A binder for this site on a bacterial acyl-CoA thioesterase faced a mixed chemical problem: an exposed β-strand edge offered backbone hydrogen bonds, while the neighbouring helices and loops set nonpolar side chains among charged ones. All structures described here were computed, and all binding outcomes were predicted from those models, not measured.

Target sequence: MSEKRVVETALRARYAETDAMGIVYHANYIVWFEVGRGEYMRRIGGDYAEWEAQGIFLPVAEVWARFPAPARYGDVVKVRTWVEEVRSRGVTFGYEVAKDDQILATGWTKHVCVDAEGRVRTLPPKLREILRGEG

Starting minibinder, 70 residues: GEELEIKFSLEFNRNARRVEKEFAEKFPGFKSFKKRSEQRKYLLEMIRRHGIHDELLVEIVLERILYRFS

Computed backbone of the complex, before any changes:
């Protein structure tokens, strides 16, 4: 019965993000996921820049996405971001991109926690608490 | 609908991060006074010089930097 935290980020599809027919390229959805994830982290008190200054990094290891309907130049979309799962050494974020009530994309990103040398490590306890909504 | 799956090696992530740092160093306070097409060409060369050649991965790094710094 507990609700997951969902952060919603509004953005506009730019001309440079579209093909000749005005349809947004799939690569730009991955950037949109990154924008939503960055806003999510800022709102929960886990800004990436602050963690990276402490030598804690969360590079993406895997992305999966599905595109039921295209976004077009000039569309204003909502990117909804949440934490799907927290593991000892990583985190999975979920995403939904919508235009009004129409779902344009869904997906997830899996991240691994590494130190400044790129070695895999456990998530710091405080970061785990923040990601789980405990902090 | 279509679907996409991408795996990102740690090497890719390190290289992408190096591009981001180099760009930030060389273009602090990046402004619109330069032509966008020239900015795009320069970024593409920088990305490729850092060992990122897959077209989709190149596009992701390019769009990330343009989004973040424009």
């Amino acid at each position: 019965m507990s609700e997951k935290r969902v952060v919603e980020t509004a953005l506009r599809a730019r001309y440079a993000e579209t093909d000749a027919m005005g349809i947004v390229y799939h690569a730009n959805y991955i950037v949109w996921f990154e924008v939503g994830r960055g806003e999510y982290m800022r709102r929960i008190g886990g800004d990436y820049a602050e963690w990276e200054a402490q030598g804690i990094f969360l590079p993406v290891a895997e992305v999966w996405a599905r595109f039921p309907a295209p976004a077009r130049y000039g569309d204003v979309v909502k990117v909804r971001t949440w934490v799907e799962e927290v593991r000892s050494r990583g985190v999975t974020f979920g995403y939904e991109v919508a235009k009004d009530d129409q779902i344009l994309a869904t997906g997830w990103t899996k991240h691994v926690c590494v130190d400044a040398e790129g070695r895999v490590r456990t998530l710091p306890p405080k970061l785990r608490e923040i990601l789980r909504g405990e902090g | 609908g279509e679907e996409l799956e991408i795996k990102f090696s740690l090497e890719f992530n390190r290289n992408a991060r190096r591009v981001e740092k180099e760009f930030a160093e060389k273009f602090p306070g990046f402004k619109s006074f330069k032509k966008r097409s020239e900015q795009r060409k320069y970024l593409l060369e920088m990305i490729r010089r850092h060992g990122i050649h897959d077209e989709l991965l190149v596009e992701i790094v390019l769009e990330r930097i343009l989004y973040r710094f424009s």

The binder's strand, from Glu2 to Phe8, paired with the target's edge from Ala61 to Phe67. Its first helix lay near target Pro59, and its third met the target helix carrying Ile30, Val31 and Glu34. Each step edited the baseline, the best design so far, and only improvements were carried forward.

## Step 1: I6N, F8T, E63W

Predicted affinity with I6N, F8T and E63W was far below the baseline's. No reliable pose emerged. Binder Phe8 had covered target Val60 to Val63, so a more polar strand may have sacrificed burial, while tryptophan may have crowded target Asn28.

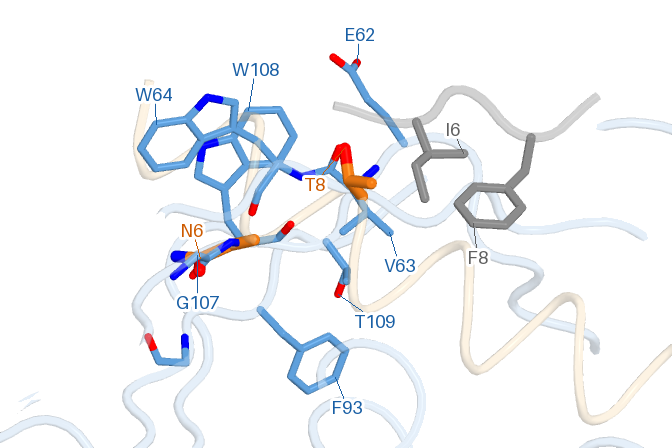
F8T and I6N overlaid on the earlier pose near target Glu62, Val63 and Trp64, with old side chains gray, new ones orange and target residues blue. Throughout, dashed lines are the polar contacts of just the one model drawn; the description keeps to bonds found in a majority of the models.

## Step 2: E2G, E3Y, L4K

Once E2G, E3Y and L4K were introduced, the design became a much weaker binder in prediction. Its placement was uncertain. Lysine plausibly put charge where binder Leu4 had met target Ile30 and Phe67, and glycine removed the side chain that had contacted target His26.

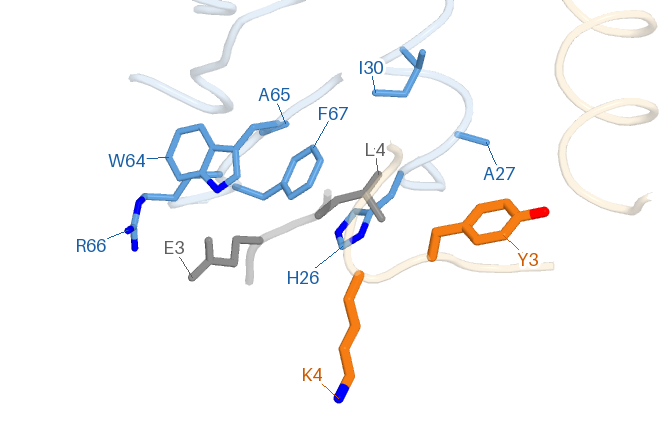
L4K and E3Y overlaid on the earlier pose near target Ile30, Trp64 and Phe67.

## Step 3: E2K, N13R, Y67V

Together, E2K, N13R and Y67V sharply lowered predicted affinity. No convincing complex formed. Valine probably could not span target Arg14, Val31 and Val35 as binder Tyr67 had, though the added positive charges may also have mattered.

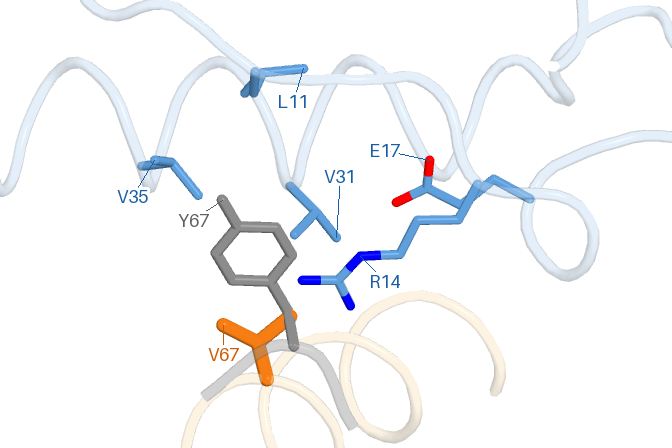
Y67V overlaid on the earlier pose near target Arg14, Val31 and Val35.

## Step 4: E2P, I6L, R64I

For E2P, I6L and R64I, computed affinity was lower than the baseline's. Strand pairing survived, but binder Pro2 lacked the hydrogen bond to target His26, and Ile64 traded a salt bridge with target Glu34 for contact with Val31. Either polar loss could have been responsible.

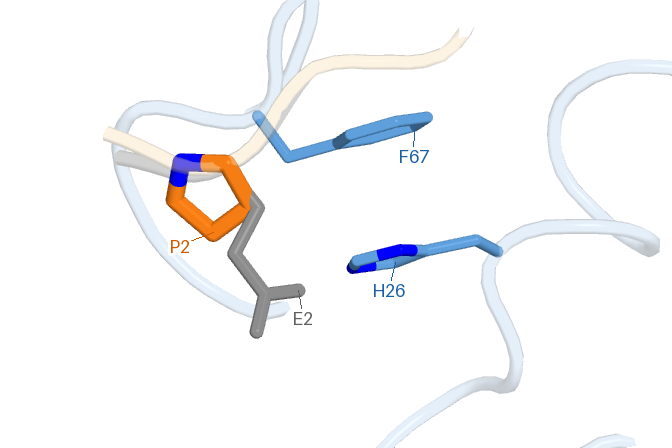
E2P beside target His26 and Phe67.

## Step 5: G1K, L4F, Y67I

With G1K, L4F and Y67I in place, expected binding became far weaker. The binder could not be placed with confidence. Phenylalanine may have been too bulky beside target Ile30 and Phe67, and isoleucine lacked the ring that had rested against target Arg14.

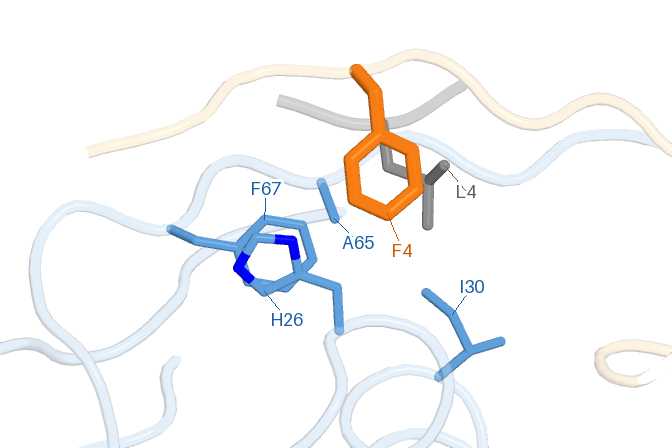
L4F beside target His26, Ile30 and Phe67.

## Step 6: E3K, L66E, Y67L

The edits E3K, L66E and Y67L lowered modelled affinity. Binder Glu66 gained a salt bridge to target Arg14, but binder Leu67 no longer reached that arginine, and Lys3 lost contact with target Trp64. The new ion pair apparently did not compensate.

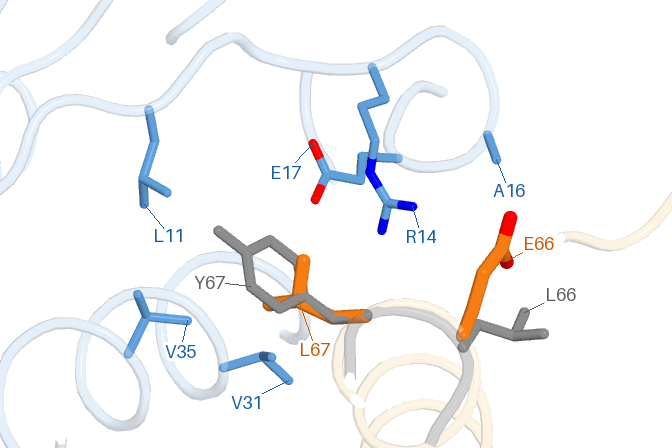
Y67L and L66E near target Arg14, Val31 and Val35.

## Step 7: E2Q, L56A, Y67W

The variant carrying E2Q, L56A and Y67W had lower predicted affinity. Binder Gln2 preserved the glutamate's contacts, and Trp67 additionally reached target Glu17. However, binder Arg17 lost its salt bridge to target Glu52 and binder Ile60 left target Ala27, suggesting a shifted fit.

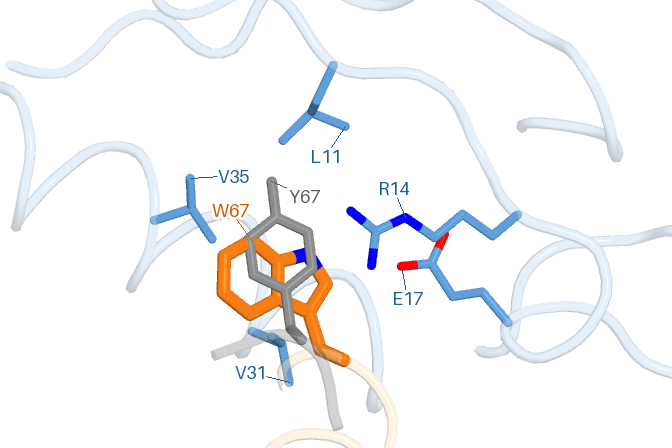
Y67W among target Arg14, Glu17, Val31 and Val35.

## Step 8: E2F, I6R, K7R

After E2F, I6R and K7R, the design was predicted to bind far more weakly. It had no dependable pose. Arginine at binder position 6 may have brought charge against nonpolar target Val63, while phenylalanine could not replace the glutamate's hydrogen bond to target His26.

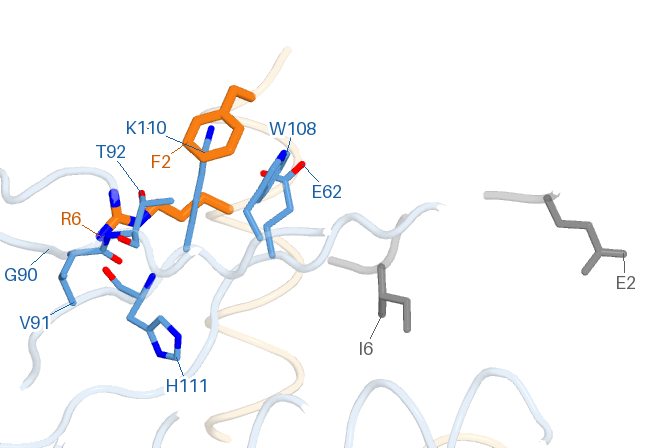
E2F and I6R overlaid on the earlier pose, with target Glu62, Trp108 and Lys110.

## Step 9: E5H, N13W, R40K

Combining E5H, N13W and R40K raised predicted affinity. Binder Glu5 had sat near the like-charged target Glu62; His5 instead hydrogen-bonded to it and lay against target Trp64. Binder Trp13 kept a hydrogen bond to the target Val60 backbone, and Lys40 only grazed the target. Relief of repulsion was a plausible cause, although no edit was isolated. All three entered the baseline.

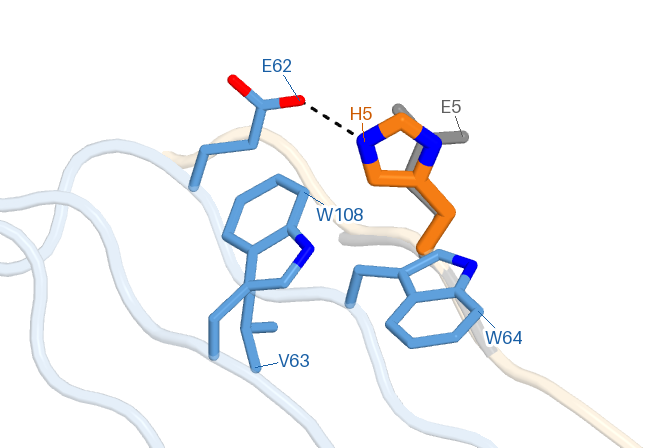
E5H beside target Glu62 and Trp64.

## Step 10: F8L, R14F, R36L

Computed affinity with F8L, R14F and R36L was similar to the baseline's. Binder Leu8 retained backbone pairing but lost target Val63, binder Phe14 reached target Gly118, and binder Leu36 scarcely met target Ala16. Gains and losses may have cancelled, and the edits were not kept.

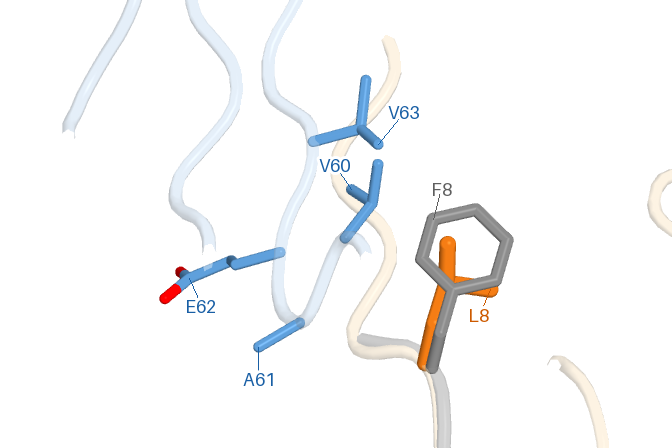
F8L beside target Val60, Ala61 and Val63.

## Step 11: I6L, F8L, E63A

Once I6L, F8L and E63A were introduced, the design became a tighter predicted binder. Both leucines maintained strand pairing, while binder Ala63 met target Ala27 as well as Asn28. A small, uncharged residue may have seated the helix better, but contacts were also lost, so the explanation remained incomplete. This became the baseline.

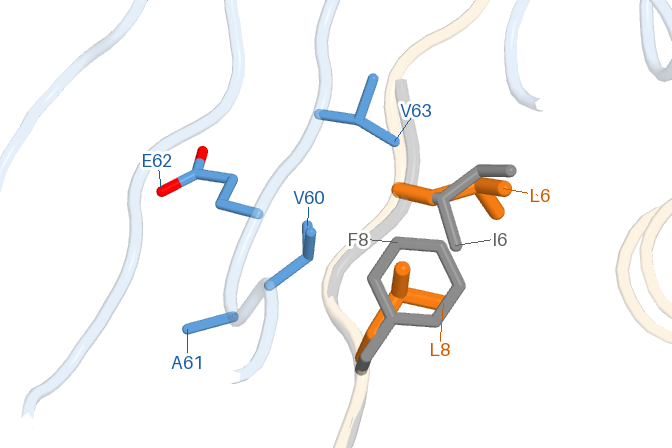
F8L and I6L along target Val60 to Val63.

## Step 12: L4P, L8Q, R36K

Together, L4P, L8Q and R36K greatly reduced expected affinity. The pose was unresolved. Proline lacks an amide hydrogen and probably disrupted pairing with target Ala65, while glutamine put a polar group where leucine had touched target Val60.

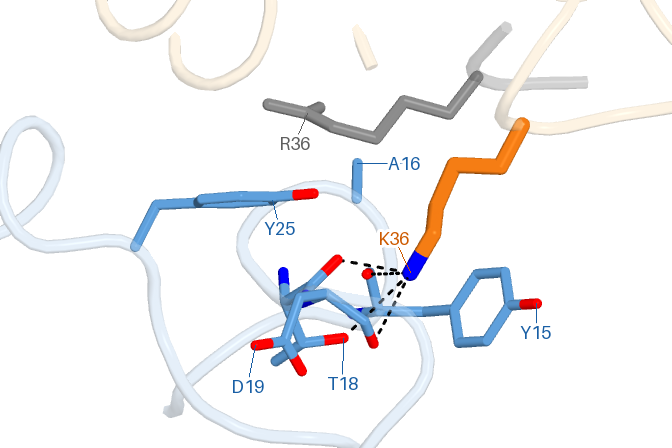
R36K near target Tyr15, Ala16 and Asp19.

## Step 13: L10V, L56F, Y67D

For L10V, L56F and Y67D, predicted affinity was far lower. No trustworthy arrangement was found. Aspartate likely suited target Val31 and Val35 poorly, and shortening binder Leu10 may have cost contact with target Pro59 and Gly118.

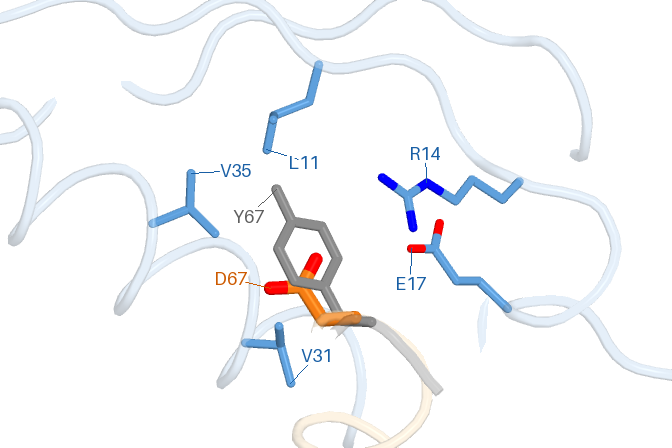
Y67D overlaid on the earlier pose near target Arg14, Val31 and Val35.

## Step 14: L4A, R14Q, I60M

With L4A, R14Q and I60M, modelled binding became weaker. Binder Ala4 stayed paired with target Ala65 but no longer reached Ile30 or Val63, and binder Met60 lost target Ala27. Reduced nonpolar burial was the likely cost.

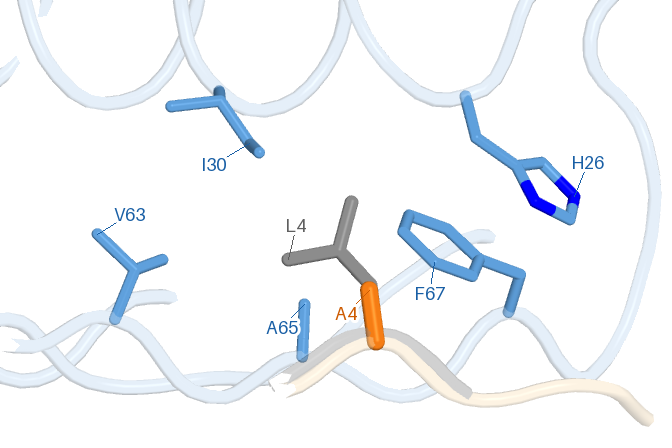
L4A near target Ile30, Val63 and Phe67.

## Step 15: W13N, K40R, R64I

The edits W13N, K40R and R64I lowered predicted affinity. The first two restored starting residues, with binder Asn13 still bonded to the target Val60 backbone. Binder Ile64 gave up the salt bridge to target Glu34, and a replacement from binder Arg68 apparently did not offset the combined changes.

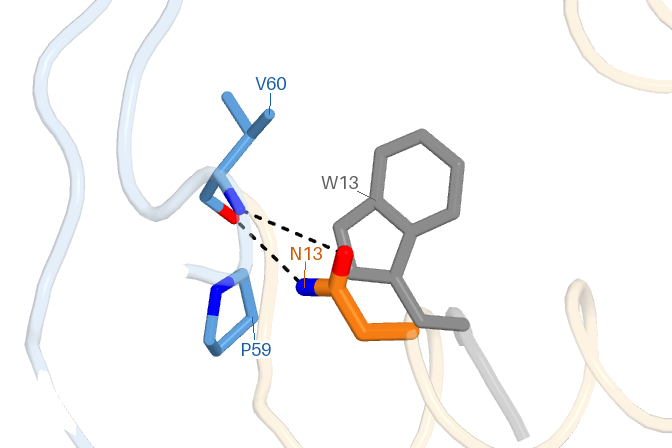
W13N beside target Pro59 and Val60.

## Step 16: L4E, L6W, R64I

Computed affinity with L4E, L6W and R64I fell below the baseline's. Binder Glu4 hydrogen-bonded to target His26 but left Ile30 and Val63, which binder Trp6 now covered. Desolvating the glutamate, or again losing the bridge to target Glu34, may have outweighed that packing.

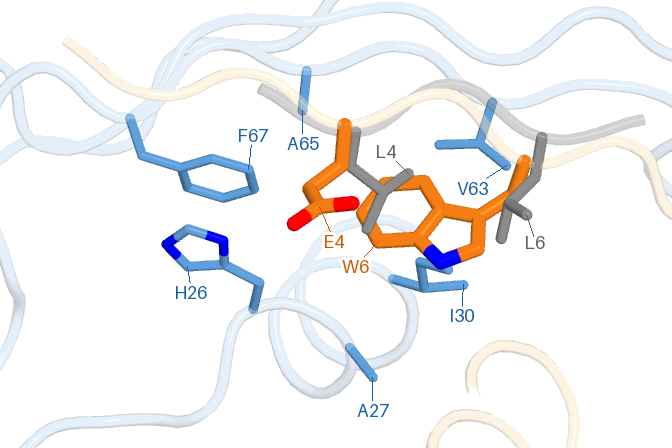
L4E and L6W near target His26, Ile30, Val63 and Phe67.

## Step 17: L6N, A63Y, L66D

After L6N, A63Y and L66D, expected binding became much weaker. No clear binding mode remained. Tyrosine may have overfilled the space beside target Ala27 and Asn28, and asparagine made the binder's strand more polar near target Val63.

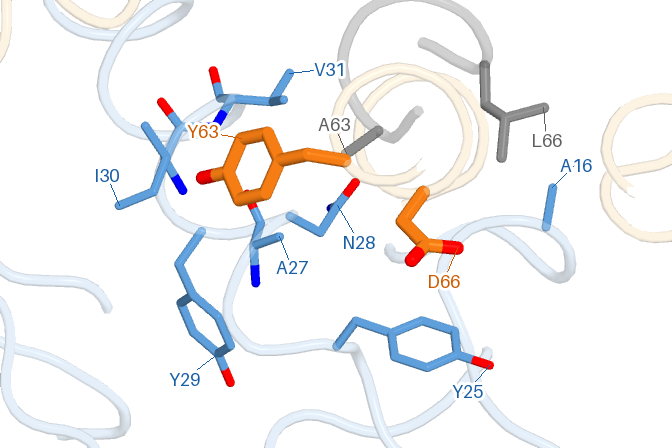
A63Y and L66D overlaid on the earlier pose near target Ala16, Ala27 and Asn28.

## Step 18: R17L, A63Q, S70Q

Combining R17L, A63Q and S70Q reduced predicted affinity. Binder Gln63 hydrogen-bonded to the target Ala16 backbone but lost Ala27, while binder Gln70 bonded to target Arg14. These bonds perhaps failed to repay the cost of shedding water.

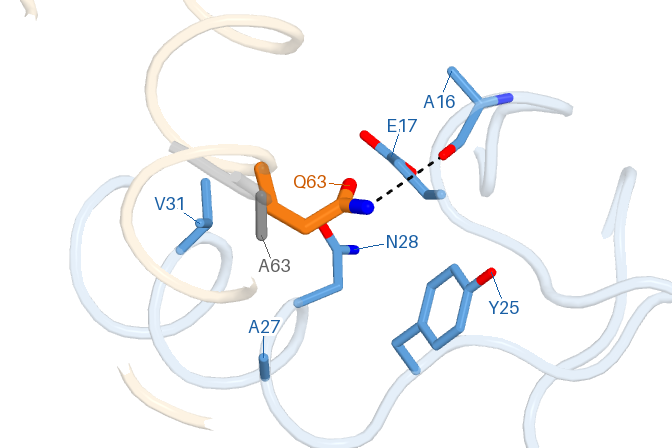
A63Q near target Ala16, Ala27 and Asn28.

## The final design and the target's preferences

The best design came from step 11. It carried E5H, I6L, F8L, N13W, R40K and E63A, and was predicted to bind far better than the start.

Final sequence: GEELHLKLSLEFWRNARRVEKEFAEKFPGFKSFKKRSEQKKYLLEMIRRHGIHDELLVEIVLARILYRFS

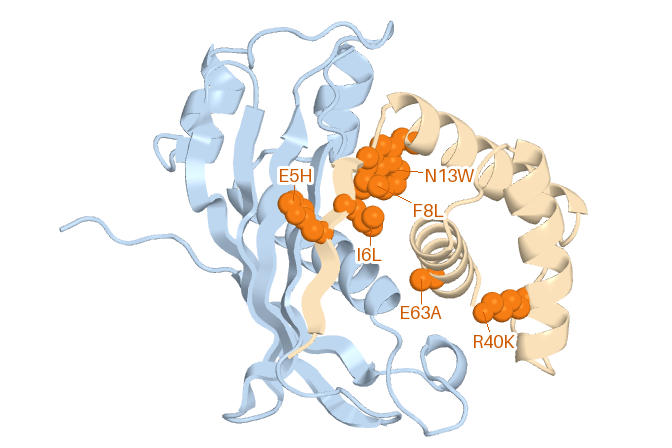
The final complex, with target pale blue, binder pale orange and side chains that differ from the start as orange spheres.

Because edits came in groups, individual preferences remained inferences. The predictions favored a binder strand paired through positions 2, 4, 6 and 8, with glutamate at 2 for target His26 and leucines at the other three along the nonpolar surface. Histidine at 5 suited target Glu62, and arrived together with tryptophan at 13 beside target Val60.

On the binder's third helix, they favored Ile60 against target Ile30, a small Ala63 against target Ala27 and Asn28, cationic Arg64 opposite target Glu34, and aromatic Tyr67 across target Arg14, Val31 and Val35. They disfavored designs with polar or charged residues at binder positions 4, 6 or 8, proline or a changed size at 4, bulk at 63, or replacements of Glu2, Arg64 or Tyr67.